The target is an HTH cro/C1-type domain-containing protein from Bacteroidota.

Target sequence: MEEDENEELVKLGKRIRQLRKFRKLTQLDLEVISGIDNSDISRIEHGKNIAIKSLFKLASALGVKSKDFFDYDGDLPLD

Starting binder: SEEEEEELRRRIRRTIERYKRRIAKKKKEGLVSQYALDQLEDLEEWAKNGVRGLSPEQVQRALDKLFQ

Predicted starting complex, target first:
């Protein structure tokens, strides 16, 4: 039951990971840019909880809008 | 300098080999974390593509953190 709620976080984490890899950034690179510890980035990408402010920091660091993280089947950024 | 960059790549490659041995040991014990696997993937990207704009000090701190 709680595992079903985590399914959305898994989708979100996979999208964040996809966009990070598209930018050719390691989790350590993303830590430097975003200020989020790379262990937290790893947990987030694998479906663990994320604070909303961290989502905004990741969006800024990856050069995307926060809504792009919720477009799980969306295209990759053109720029 | 180019000598510093080459020394850094060699250090990264040695760290990869040490970390692979640690992961193999922990895998036999059922203790491998997703974090450890993510970091190995990132190290291999650094060895392949370079560290791009990070200072040697930043890279060394990241390498040391892997074993803490």

All structures and effects on binding here were computed, not measured.

## Variant 1: position 41

Binder glutamate 41, salt-bridged from helix 2 to target Arg17 and Lys21, went to threonine. Think of this as a large predicted downgrade to binding. No reliable pose emerged, probably because short, neutral threonine could replace neither bridge.

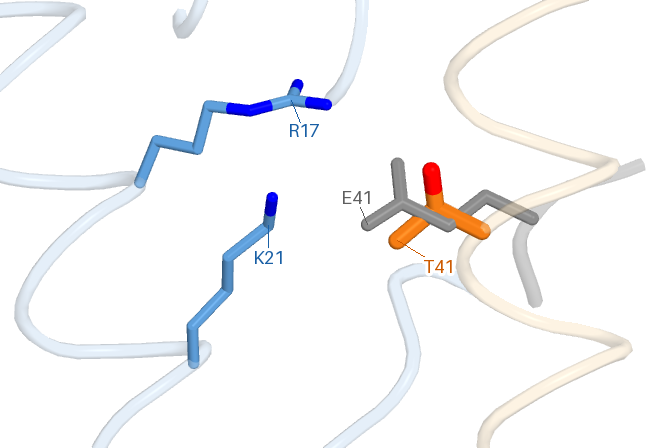
Glutamate 41 to threonine near target Arg17 and Lys21, with the old side chain gray, the new orange and the target blue. Dashes in these pictures mark polar contacts in a single prediction; a bond that most other predictions lack is treated as absent in the text.

## Variant 2: position 42

Binder aspartate 42 went to serine. It had bridged to target Arg20, rested against Thr26 and hydrogen-bonded to the Gln27 backbone. So here's the deal: predicted binding was better, making this the reference.

Serine gave up the bridge, kept the other contacts and added target Leu28, which binder Leu43 now also touched. A smaller side chain may have let the helix settle closer.

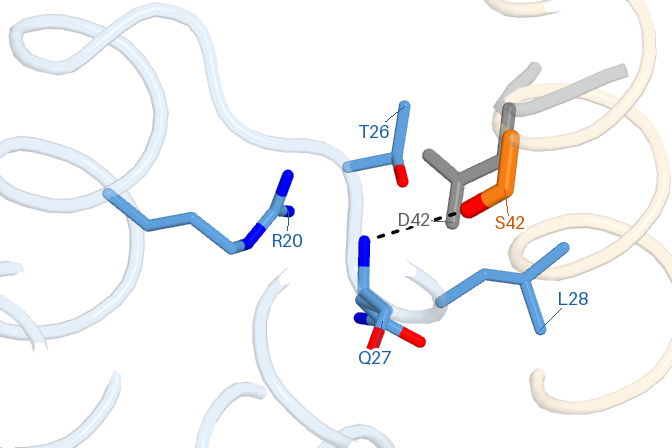
Aspartate 42 to serine near target Arg20, Thr26, Gln27 and Leu28.

## Variant 3: position 32

Binder valine 32, a loop residue with no lasting target contact, went to alanine. Predicted affinity stayed about the same, and the reference was kept. Alanine made no lasting contact either.

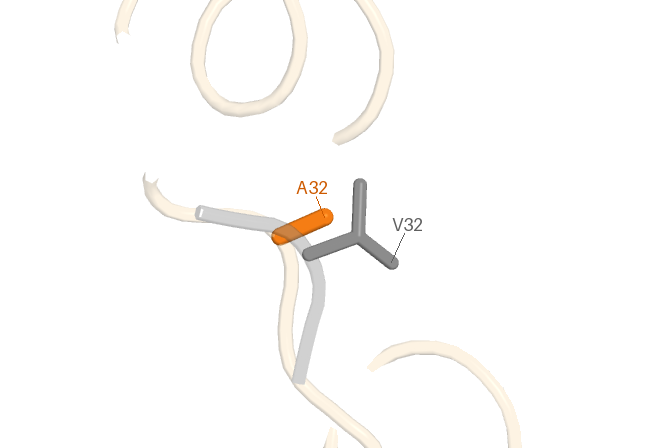
Valine 32 to alanine, with no target residue close enough to draw.

## Variant 4: positions 16 and 62

Binder isoleucine 16 (helix 1) and alanine 62 (helix 3) both went to valine. Neither had steadily touched the target in the reference. Status: predicted affinity improved, and both mutations carried forward.

Val62 met target Leu28, while Val16 stayed off the interface. Extra hydrophobic contact is a plausible reason, though neither mutation was tested alone.

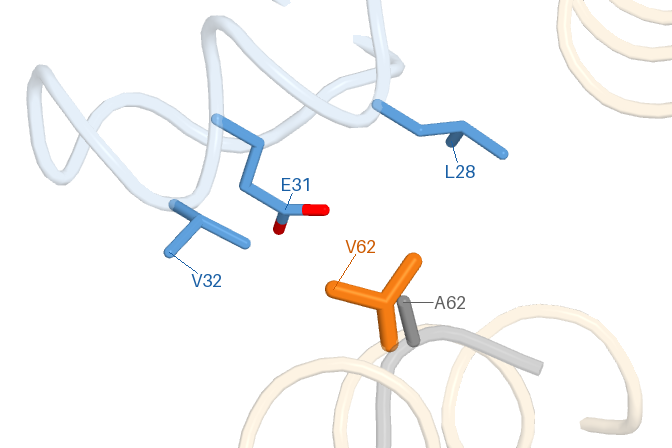
Alanine 62 to valine near target Leu28, Glu31 and Val32.

## Variant 5: positions 34, 35 and 58

Binder glutamine 34 went to arginine, tyrosine 35 to histidine and glutamine 58 to asparagine. The glutamines had touched target His46 and Val32, respectively; the tyrosine had hydrogen-bonded to Asn38 and lain against it and Ser39.

Count this as a major predicted downgrade, with no dependable pose. Arginine may have been repelled by target Arg17 and Arg43, but blame could not be assigned.

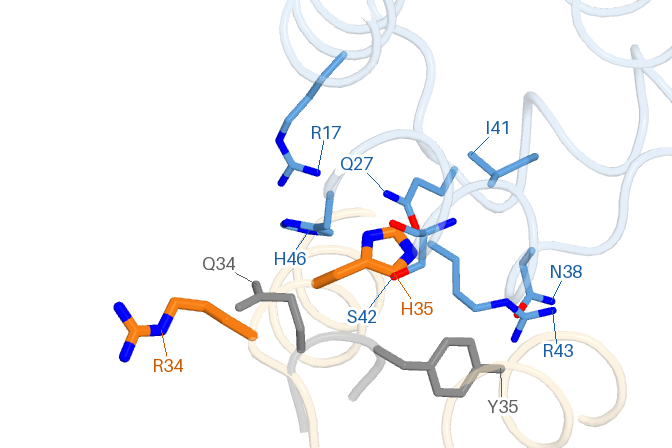
Glutamine 34 to arginine and tyrosine 35 to histidine on the reference pose, near target Asn38, Arg43 and His46.

## Variant 6: positions 34, 58 and 65

Binder glutamine 34 (against target His46) went to methionine, glutamine 58 (against Val32) to asparagine, and lysine 65 (bridged to Glu31 and Asp37) to aspartate. This variant was predicted to bind worse.

Met34 and Asn58 kept their partners, but Asp65 lost both bridges and sat near the like-charged target Glu31. That reversal was the likeliest culprit.

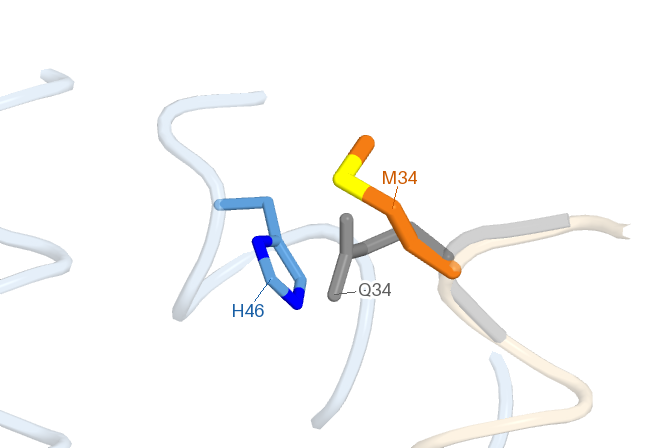
Glutamine 34 to methionine beside target His46.

## Variant 7: position 46

Binder tryptophan 46 went to serine. It had hydrogen-bonded to target Thr26 and Asp29 and leaned on Leu28 and Asp29. Predicted affinity went down.

Serine made no stable contact, and the binder docked differently, suggesting that the big ring had helped fix its orientation.

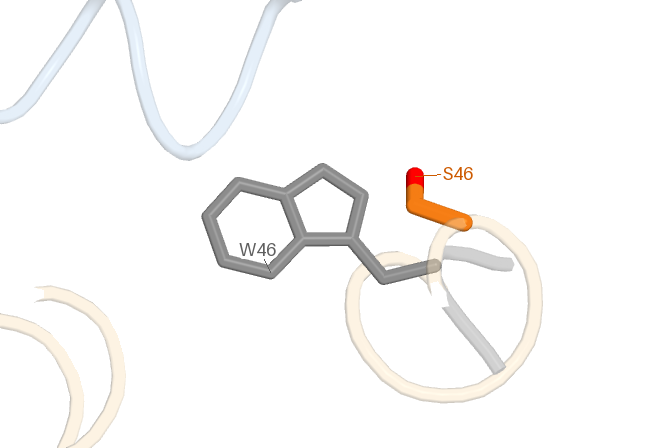
Tryptophan 46 to serine, with the old binder laid onto the new pose and no target residue near enough to draw.

## Variant 8: position 35

Binder tyrosine 35, which contacted target Asn38 and Ser39, went to glutamate. Status: predicted affinity fell far below the reference. No convincing pose remained, perhaps because nothing in this background made up for the ring's packing.

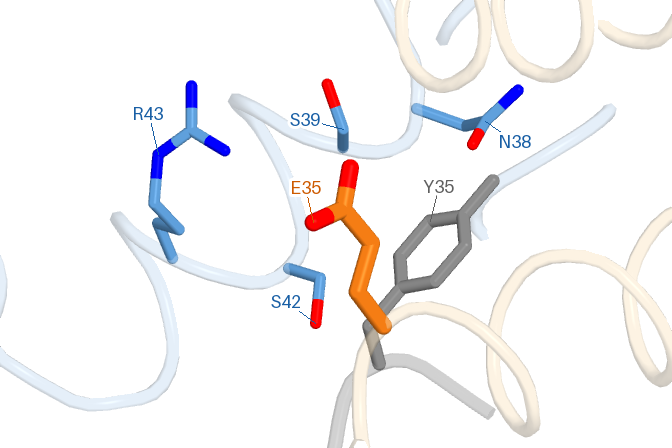
Tyrosine 35 to glutamate on the reference pose, near target Asn38, Ser39, Ser42 and Arg43.

## Variant 9: positions 19, 31 and 35

Binder tyrosine 35 again went to glutamate, now with tyrosine 19 to methionine in helix 1 and leucine 31 to lysine in a loop. Only Tyr35 had steadily contacted the target, at Asn38 and Ser39. Think of this trio as a predicted upgrade; it became the reference.

Glu35 bridged to target Arg43 and touched Ser39 and Ser42. Binder Gln39 switched its hydrogen bond from target Gln27 to Asn38, while binder Asp38 lost its links to Arg17 and His46. Since glutamate alone had fared badly, one or both companions evidently mattered. Neither touched the target steadily, so the contacts did not explain how.

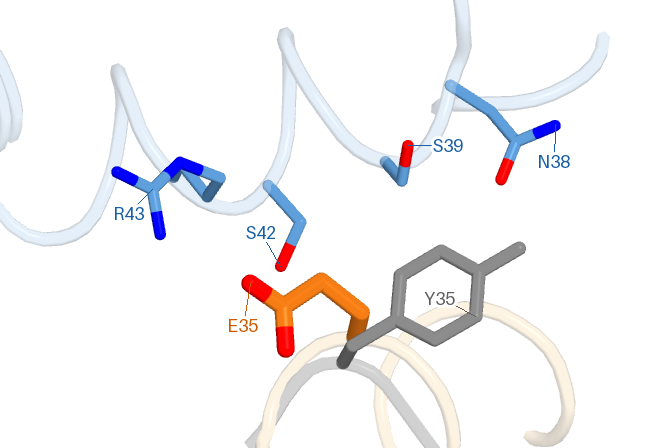
Tyrosine 35 to glutamate near target Asn38, Ser39, Ser42 and Arg43.

## Variant 10: positions 34, 35 and 42

Binder glutamine 34 (against target His46) went to histidine, glutamate 35 (bridged to Arg43) to aspartate, and serine 42 (against Thr26, Gln27 and Leu28) to glutamine. Here's the deal: modelled binding was much worse.

Most contacts survived, although Asp35 no longer packed against target Ser42 or Arg43 and kept only Ser39 and the bridge. Gln42 may have crowded its site, but the contacts hardly explained so large a drop.

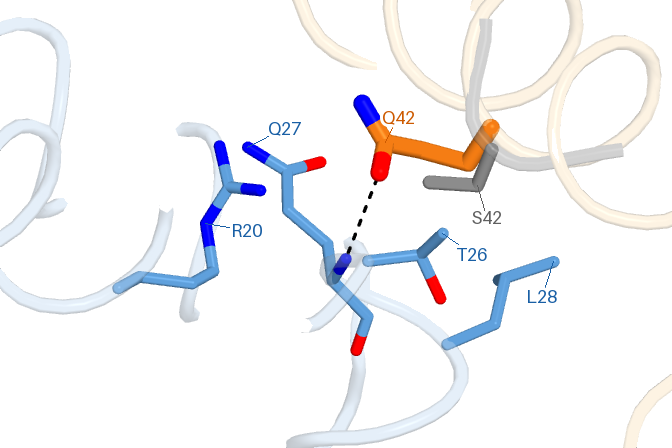
Serine 42 to glutamine near target Arg20, Thr26, Gln27 and Leu28.

## Variant 11: positions 42 and 54

Binder serine 42, tucked against target Thr26 through Leu28, went to tryptophan. Loop leucine 54, resting on target Asp29 and Val32, went to asparagine. Predicted affinity dropped sharply, with no reliable pose. Excess bulk at 42, lost hydrophobic contact at 54, or both could have been responsible.

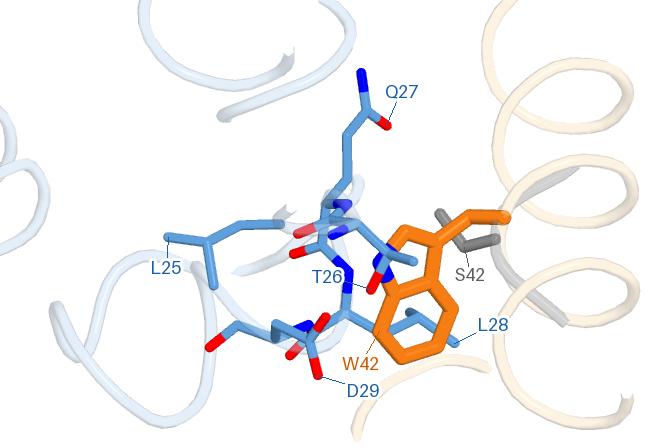
Serine 42 to tryptophan on the reference pose, near target Thr26, Gln27 and Leu28.

## Variant 12: positions 34, 45 and 65

Binder glutamine 34 went to asparagine, glutamate 45 to arginine and lysine 65 to isoleucine. Their target partners had been His46, Thr26 and the Glu31/Asp37 pair, respectively. Status: predicted affinity was greatly diminished.

No pose was trustworthy. Isoleucine could not form salt bridges, though the other mutations may also have hurt.

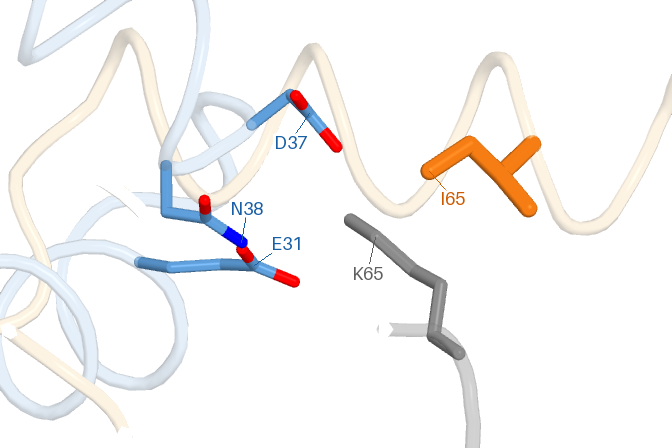
Lysine 65 to isoleucine on the reference pose, near target Glu31, Asp37 and Asn38.

## Variant 13: positions 34 and 39

Binder glutamine 34 (against target His46) went to threonine, and glutamine 39 (hydrogen-bonded to target Asn38) to tyrosine. Consider this a steep predicted downgrade, lacking a credible pose. Threonine may have been too short, or tyrosine too bulky for that polar spot.

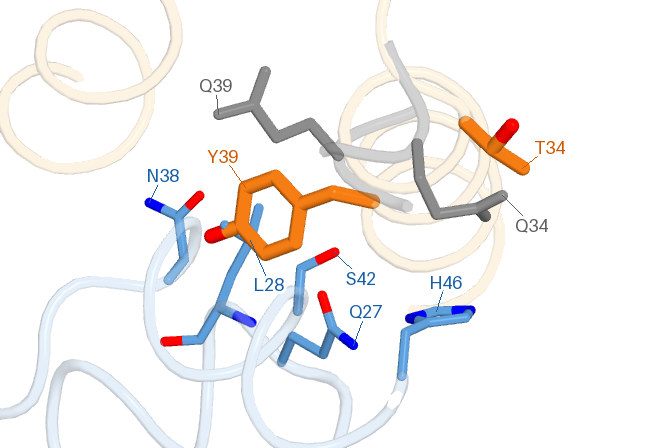
Glutamine 34 to threonine and glutamine 39 to tyrosine on the reference pose, near target Gln27, Asn38 and His46.

## Variant 14: positions 43 and 45

Binder leucine 43 and glutamate 45, which touched target Leu28 and Thr26 respectively, both went to glutamine. The variant was expected to bind far worse, and its placement was uncertain. A polar amide plausibly suited Leu28 poorly, but that mutation was not isolated.

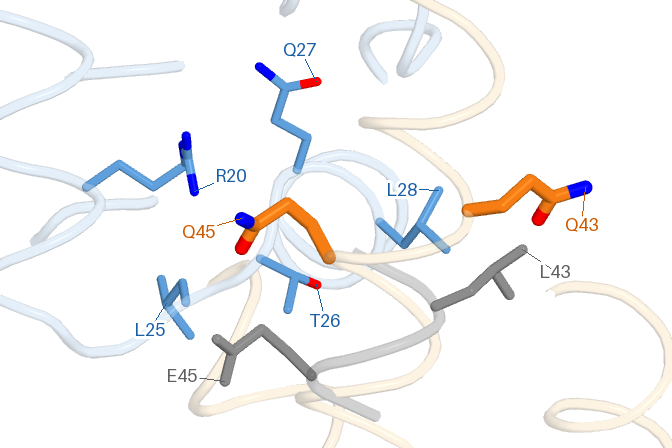
Leucine 43 and glutamate 45 to glutamine on the reference pose, near target Thr26 and Leu28.

## Variant 15: positions 35, 38 and 58

Binder glutamate 35 (bridged to target Arg43) went back to tyrosine, while aspartate 38 (hydrogen-bonded to Gln27 and Ser42) and glutamine 58 (against Val32) went to alanine. Predicted affinity went down a long way.

The binder moved: Tyr35 met target Arg23 and Leu62, and the alanines only grazed the target. Losing the polar anchors probably released the earlier pose.

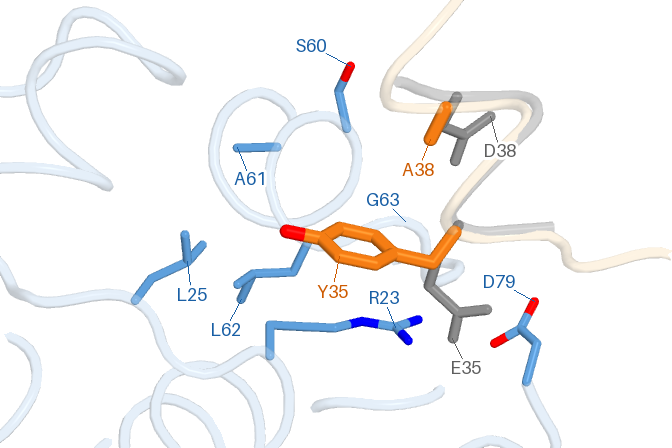
Glutamate 35 to tyrosine and aspartate 38 to alanine, with the old binder laid onto the new pose near target Arg23, Ser60, Leu62 and Gly63.

## Variant 16: positions 38 and 54

Binder aspartate 38 (hydrogen-bonded to target Gln27 and Ser42) went to glutamine, and leucine 54 (against Asp29 and Val32) to histidine. Status: predicted affinity was far lower, without a dependable pose. The longer glutamine may have misplaced those bonds, or histidine may have packed poorly.

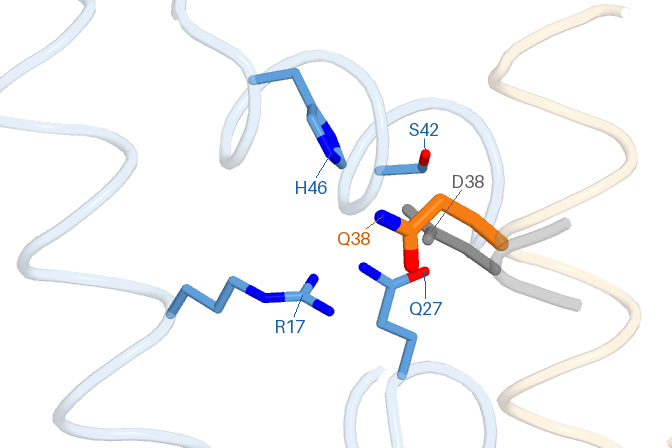
Aspartate 38 to glutamine on the reference pose, near target Arg17, Gln27, Ser42 and His46.

## What the predictions favor

Variant 9 was the best design, with a confidently modelled interface and far better predicted binding than the start. It carried Val16, Met19, Lys31, Glu35, Ser42 and Val62.

Final binder: SEEEEEELRRRIRRTVERMKRRIAKKKKEGKVSQEALDQLESLEEWAKNGVRGLSPEQVQRVLDKLFQ

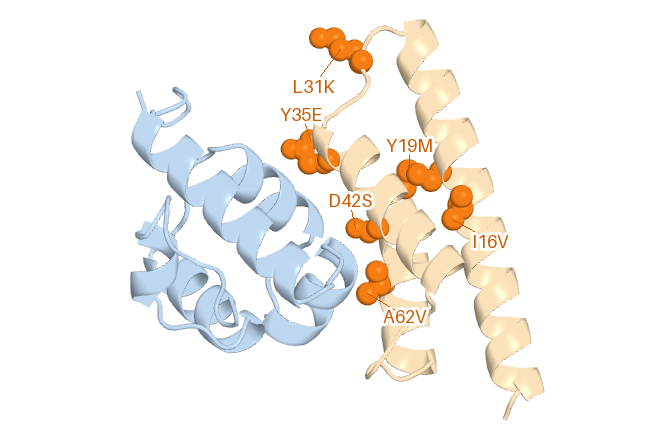
The final complex, target pale blue and binder pale orange, with mutated side chains as orange spheres.

Binder helix 2 carried most of the interface. Single mutations supported glutamate at 41 for target Arg17 and Lys21, small serine at 42 against the Gln27 backbone, and tryptophan at 46 over Leu28 and Asp29.

Combined mutations gave less direct evidence. They favored hydrophobic binder residues at 43, 54 and 62 around target Leu28 and Val32, and Lys65 facing target Glu31 and Asp37. They also favored keeping binder Gln34, Asp38 and Gln39 along the polar patch of target His46, Gln27, Ser42 and Asn38. Binder Glu35, facing target Arg43, helped only in the variant that also carried Met19 and Lys31.

The predictions argued against bulk at binder position 42, shrinking 46, polar replacements on the hydrophobic patch, and removing the charge at 38, 41 or 65.